# Designing a minibinder for a DUF2605 protein

The target is a DUF2605 domain-containing protein from Synechococcus elongatus. Its binding site is mostly helical and mixes aliphatic, aromatic and charged side chains.

Target sequence: MTLPELPAQPELLKAILEPLLDDFLFWFDRAEQLLTKESIDFLTPEEQAALCNRLAVATAEVRSTQALFKAMDGSIGIEVAVMKPWHALVTECWQIGARWRREQAQQLPPETSQ

Starting binder, 70 residues in three helices: SIIEQALELLRYRVEFFKPALDMDDPEERRIAMRRFNRFVRRVREAAADSSDEEIAEVIAEAIEELLPAQ

This is the structural model for those sequences.
Amino acid sequence: MTLPELPAQPELLKAILEPLLDDFLFWFDRAEQLLTKESIDFLTPEEQAALCNRLAVATAEVRSTQALFKAMDGSIGIEVAVMKPWHALVTECWQIGARWRREQAQQLPPETSQ
Amino acid sequence: SIIEQALELLRYRVEFFKPALDMDDPEERRIAMRRFNRFVRRVREAAADSSDEEIAEVIAEAIEELLPAQ
Repeated sequence: MTLPELPAQPELLKAILEPLLDDFLFWFDRAEQLLTKESIDFLTPEEQAALCNRLAVATAEVRSTQALFKAMDGSIGIEVAVMKPWHALVTECWQIGARWRREQAQQLPPETSQ
Repeated sequence: SIIEQALELLRYRVEFFKPALDMDDPEERRIAMRRFNRFVRRVREAAADSSDEEIAEVIAEAIEELLPAQ
């Protein structure tokens, strides 16, 4: 098909990219909620503050990318290389959250009346 | 090409979610699964609505190939 108005190609990229960008924002927000509500014992306060700053910067980058993607009506894809630092940050935050939750469970003593 | 870009991003999305599905936290795992299933549904719908049958078929096959357990 050679029709110049093949909307399925831009819509297909949109269907992949929009939820991917939304997921970065979702997981960044969840990580930020944890880091602002809890003191993470295995991080120094400086490390925790730095991670919060990295989340804020990455969130702004994803939002700017969303705006650009909308302005171009999804006609240009976003390269994986642009998203790799965001993916690495999400993975790091998942690992930190998992460890924090494990250590919270370890801090709850068994019932003392054993 | 658009097909190659779409396939690269689709593969990346699947690889991104595989570690999330193995998380120890059952609530986080449930959240990740719901978002992944919504992504799959959205891509399947977009592929099914494609007026270019070759592109739709390539993407549909990629979805099936990339999501063997999902």

All structures and outcomes here come from computation, with no affinity measured. Each trial makes swaps in the binder and is compared with the reference, the best design so far, beginning with the starting sequence.

## Trial 1

Q: What does F39D do in helix 2?

A: Predicted binding is unchanged. F39 packs against target I16 and P19. The aspartate keeps only P19 and sits near the like charge of target D23. Binder E28 gains a salt bridge to target R101, which may offset this. The swap is not kept.

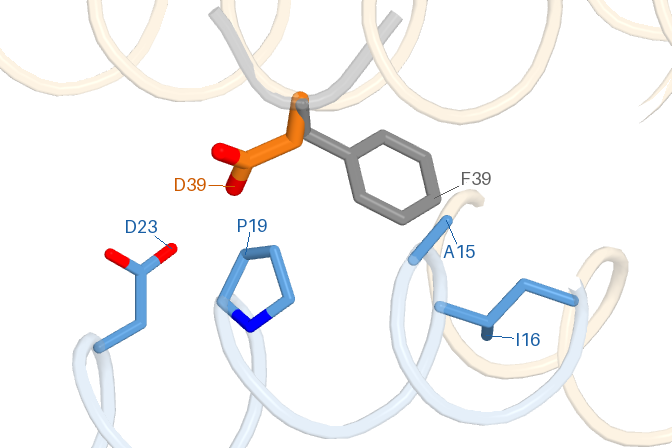
F39D near target I16, P19 and D23, with the old side chain gray, the new one orange and target residues blue. The close-ups each come from a single predicted structure, whose polar contacts are dashed; the description keeps to bonds found in a majority of the models.

## Trial 2

Q: How does E28L, early in helix 2, fare?

A: It is predicted to improve binding greatly. E28 forms a salt bridge with target R30, whereas leucine lies against target W27 and W94. Binder E27 takes over the bridge, so the design probably gains hydrophobic burial without losing a charge pair. This becomes the reference.

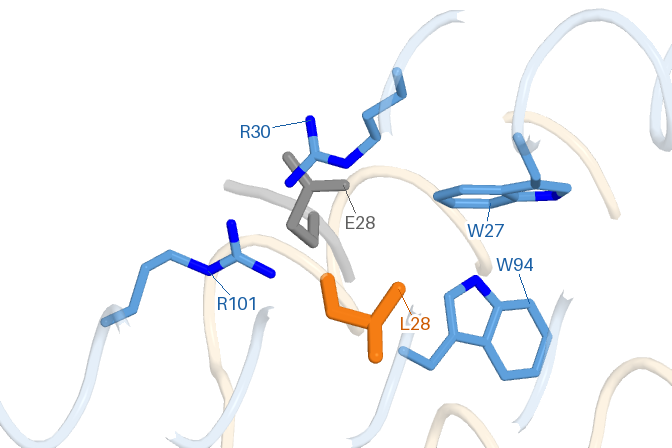
E28L with target W27, R30 and W94.

## Trial 3

Q: What follows from L9N in helix 1?

A: Affinity is expected to fall. L9 touches target I16 and L17, but asparagine retains only L17. A polar amide probably suits this greasy patch less well. L9 stays.

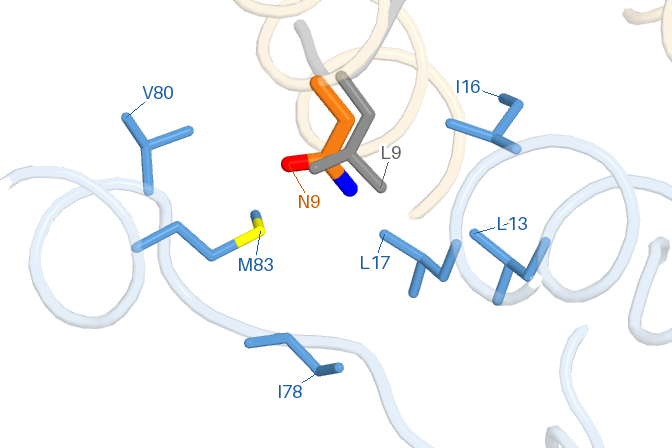
L9N with target I16 and L17.

## Trial 4

Q: What about L9N+Y12F, both in helix 1?

A: Predicted binding holds steady. N9 again loses target I16, but now hydrogen-bonds to the backbone of target I78. F12 gives up the tyrosine's hydrogen bond to the target M83 backbone while adding contacts with target F24 and K84. Given trial 3, Y12F seems to compensate for L9N here. Neither is kept.

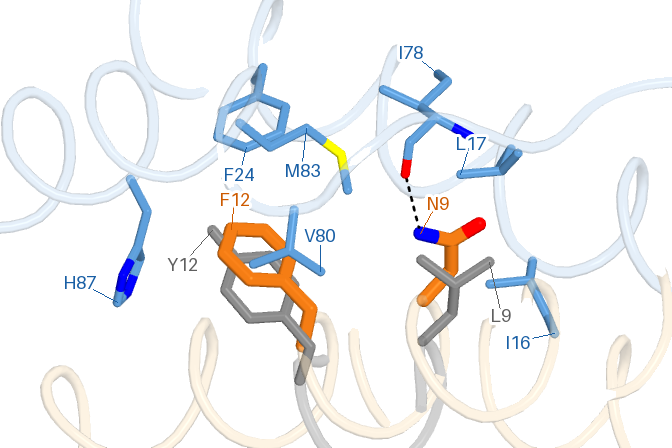
L9N+Y12F with target I16, L17, F24, I78 and M83.

## Trial 5

Q: What does I55V do in helix 3?

A: Expected affinity is about the same. Both side chains only graze target Q9 and L12, so the missing carbon probably matters little. The reference stands.

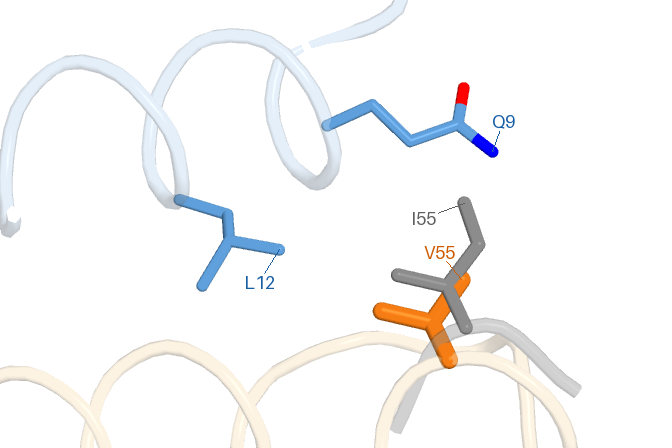
I55V with target Q9 and L12.

## Trial 6

Q: How does F16S+R35K, spanning helices 1 and 2, fare?

A: The pair is predicted to impair binding severely. F16 nestles among target L20, F24, H87, V90 and W94. Serine hardly reaches H87 and W94, and the binder shifts position. K35 preserves the arginine's salt bridge to target D23 and contact with target F26. The lost ring is therefore the likelier cause, though neither swap is tested alone. Both are dropped.

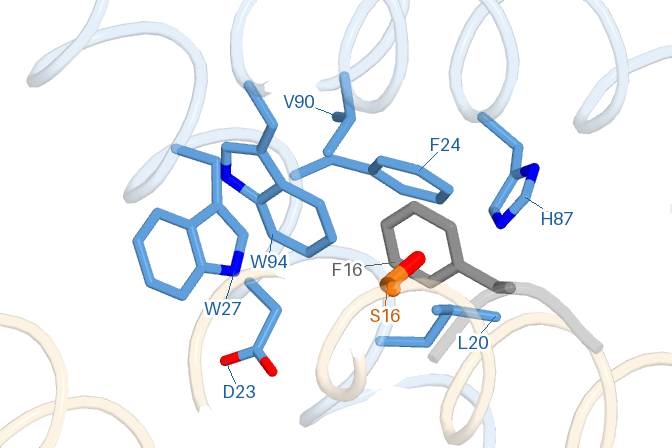
F16S with target L20, F24, H87, V90 and W94.

## Trial 7

Q: What follows from L28W+A46N in helix 2?

A: Predicted binding drops sharply. W28 retains target W27 and W94 and adds R30 and G97, while N46 trades the alanine's contact with target L12 for A15. Binder Y12 loses its hydrogen bond to target M83. The bulky indole may displace the binder, or the amide may suit its nonpolar surroundings poorly. Both are discarded.

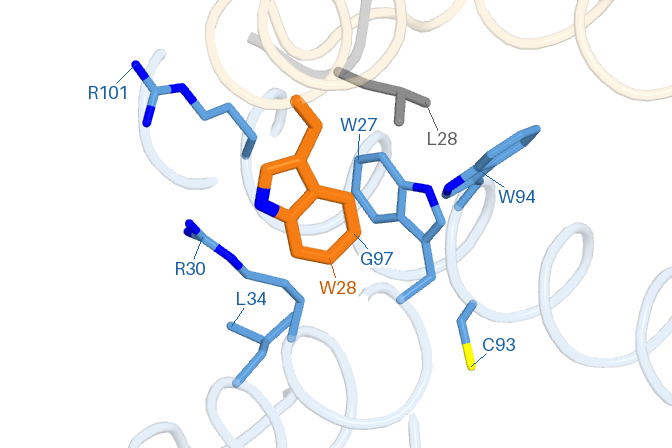
L28W with target W27, R30, W94 and G97.

## Trial 8

Q: What does I2V do at the start of helix 1?

A: It leaves predicted binding much as it was. Valine keeps the isoleucine's contacts with target A8 and L13 and adds Q9, suggesting that either branched side chain serves. I2 stays.

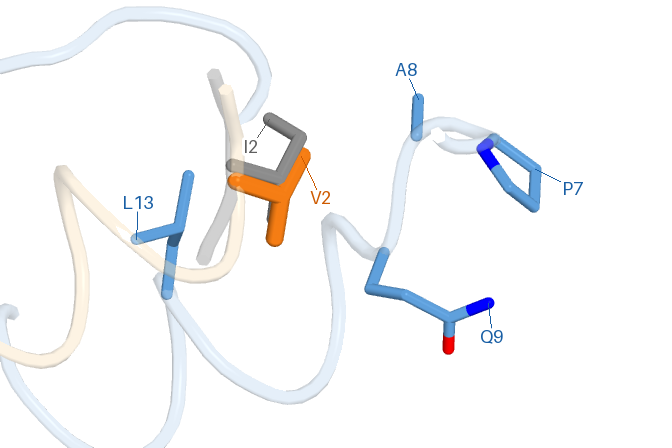
I2V with target A8, Q9 and L13.

## Trial 9

Q: What about L9A+A32F, in helices 1 and 2?

A: These swaps are expected to reduce affinity greatly. A9 loses target I16, as asparagine does. F32 keeps the alanine's contact with target W27 and also reaches W94, while binder D25 stops packing against target R101. Lost packing at 9 and crowding at 32 could both contribute. Neither is kept.

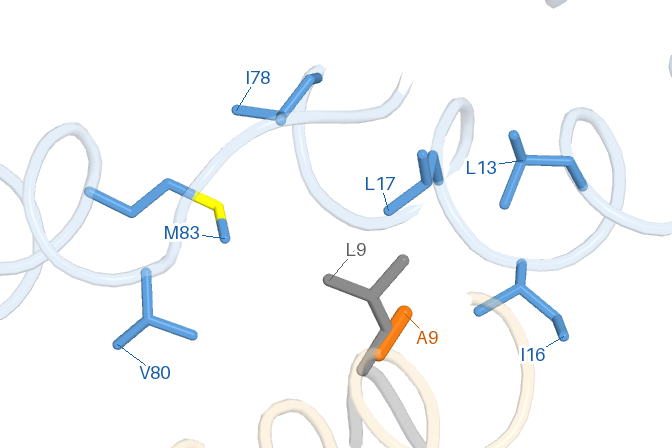
L9A with target I16 and L17.

## Trial 10

Q: How does R35L fare in helix 2?

A: It is predicted to impair binding. Leucine rests against target D23, F26 and W27 but cannot make the arginine's salt bridge to D23. Although binder R38 picks up a bridge to that aspartate, the result suggests that positive charge is useful at 35 itself. R35 stays.

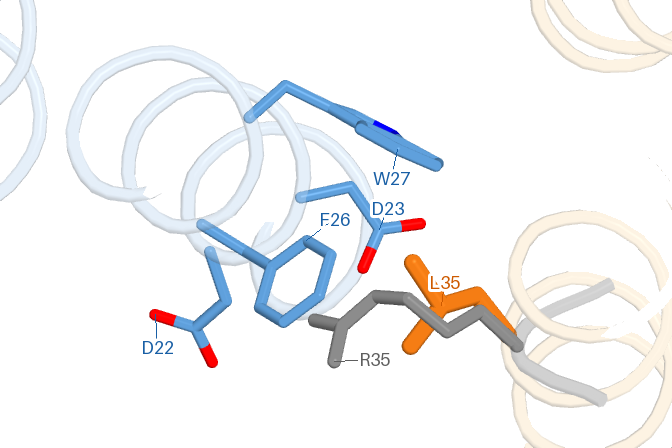
R35L with target D23, F26 and W27.

## Trial 11

Q: What follows from E8F+M23H in helix 1?

A: Predicted binding is reduced. F8 touches target V80 just as the glutamate does. M23 lies along target W94 and Q95, whereas histidine leaves both and merely brushes A98. Losing the flexible, nonpolar methionine is a plausible cause, though it is not isolated. The reference stands.

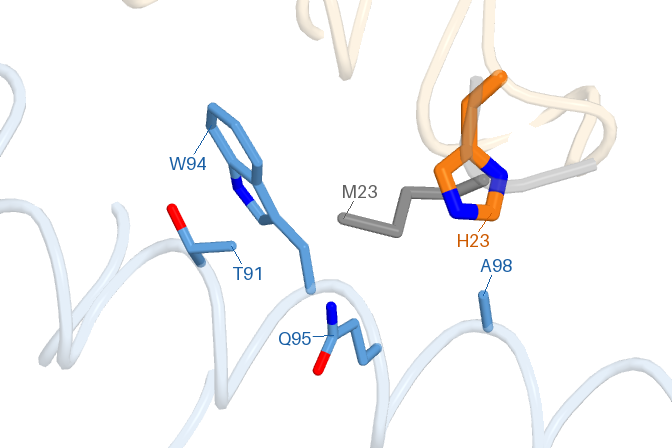
M23H with target W94, Q95 and A98.

## Trial 12

Q: What does A6I+L28V do in helices 1 and 2?

A: Expected affinity barely moves. I6 keeps the alanine's contact with target L12 and adds Q9 and I16. V28 still meets target W27 and W94, consistent with that spot accepting a modest aliphatic side chain. Neither swap is carried forward.

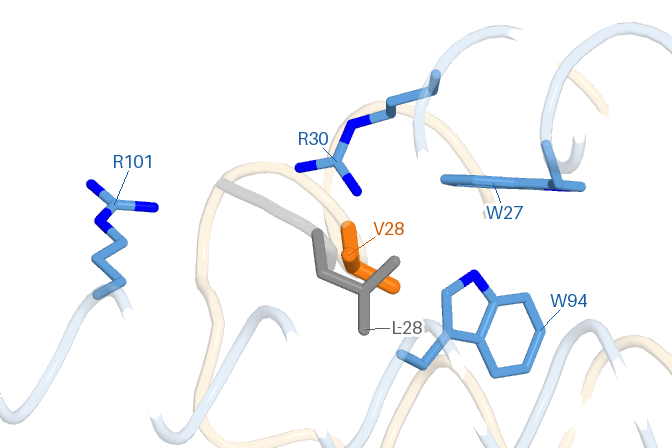
L28V with target W27 and W94.

## Trial 13

Q: What about I31N+V43L in helix 2?

A: Predicted binding is far weaker, and no reliable model of the complex emerges. In the reference, I31 covers target F26 and W27, and V43 meets target I16. A polar group beside aromatic rings, or extra bulk at 43, might be responsible, but the new contacts are unknown. Both are dropped.

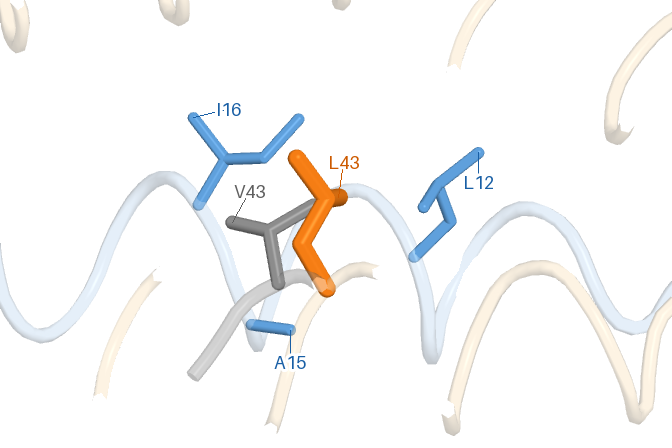
V43L with target L12, A15 and I16.

## Trial 14

Q: How does R13V+F39L, in helices 1 and 2, fare?

A: No real change in affinity is expected. V13 loses the salt bridge to target D23 and only skims target I16 and L20. L39 keeps target P19 but loses I16. Binder R42 also loses its bridge to target E18. Small gains elsewhere do not clearly explain why these losses are tolerated. The reference stands.

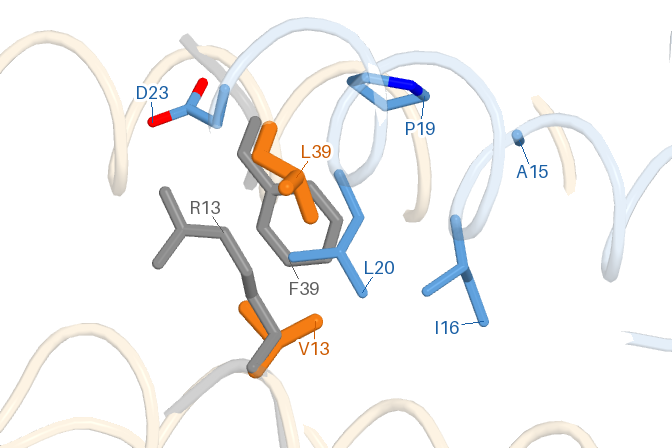
R13V+F39L with target I16, P19, L20 and D23.

## Trial 15

Q: What follows from A6G+F39Y in helices 1 and 2?

A: Predicted binding stays level. Glycine gives up the alanine's contact with target L12. Y39 keeps the phenylalanine's contacts with target I16 and P19 and adds a hydrogen bond to the I16 backbone. The effects may be small or may cancel. Neither swap is kept.

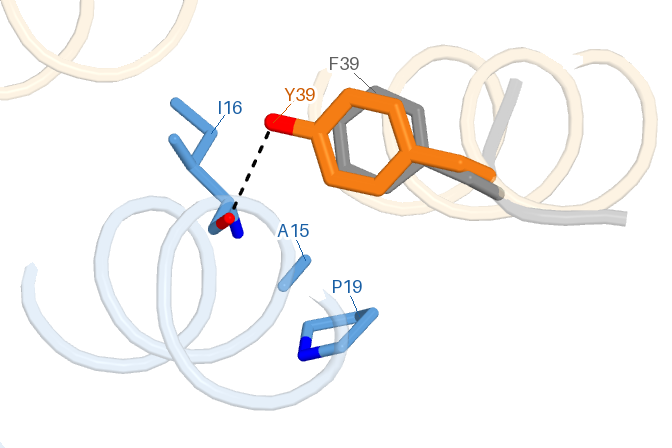
F39Y with target I16 and P19.

## Trial 16

Q: What does Y12F+F39R do in helices 1 and 2?

A: The pair is expected to enhance affinity. F12 loses the hydrogen bond to target M83 but still packs against target L20, V80, M83 and H87, and adds F24. R39 gives up target I16, keeps P19 and forms a salt bridge with D23. Fuller nonpolar packing and complementary charge may both help, but their shares cannot be separated. This becomes the reference.

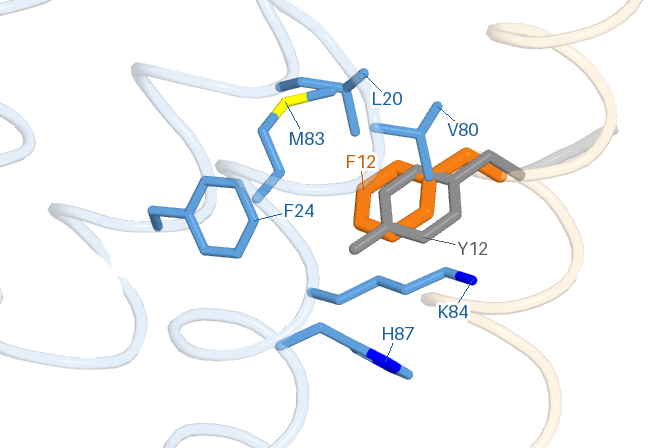
Y12F with target L20, F24, V80, M83 and H87.

## Trial 17

Q: What about L9N+D49P, in helices 1 and 2?

A: These swaps are predicted to impair binding greatly. N9 again loses target I16 and hydrogen-bonds to the target I78 backbone. Position 49 makes no lasting target contact before or after, though proline could disturb its helix. F12 is present, so the apparent compensation in trial 4 is no guarantee. Both are dropped.

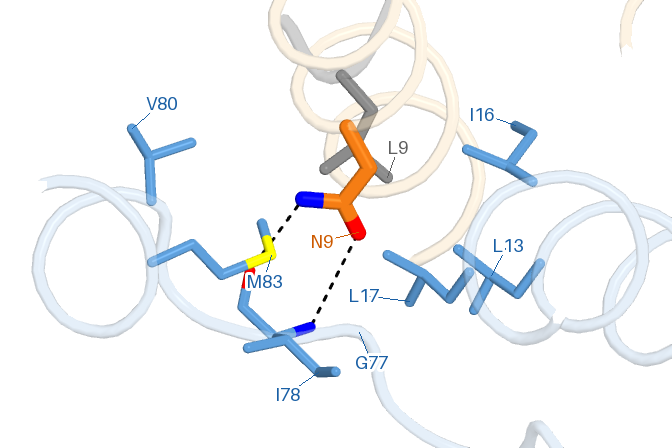
L9N with target I16, L17 and I78.

## The resulting design

The best design comes from trial 16 and carries Y12F+E28L+F39R. Its interface is modelled with confidence, and its predicted binding is far better than the starting design's.

Final sequence: SIIEQALELLRFRVEFFKPALDMDDPELRRIAMRRFNRRVRRVREAAADSSDEEIAEVIAEAIEELLPAQ

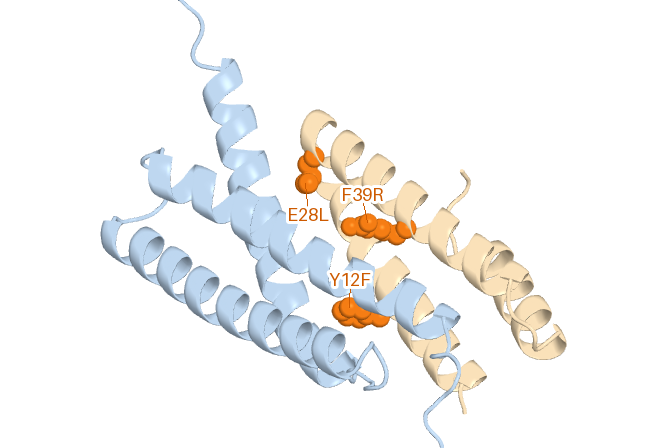
The whole final complex, with the target pale blue, the binder pale orange and side chains that differ from the start as orange spheres.

## What this target wants

The predictions favor a nonpolar core. The clearest gain is leucine at binder position 28, against target W27 and W94, with valine tolerated alongside A6I. Binder L9 is preferred against target I16 and L17. Evidence from paired swaps also supports F12 and F16 around target F24 and H87, M23 on target W94, and I31 on target F26 and W27.

They also favor positive charge near target D23, most clearly at binder position 35. Position 39 accepts varied chemistry, with arginine helping in combination with Y12F. Positions 2 and 55 tolerate valine.

The predictions argue against glutamate at 28, asparagine at 9 and leucine at 35. Small or polar replacements at 16, 23 and 31, and large rings at 28 and 32, also warrant caution, although each appears only alongside another swap.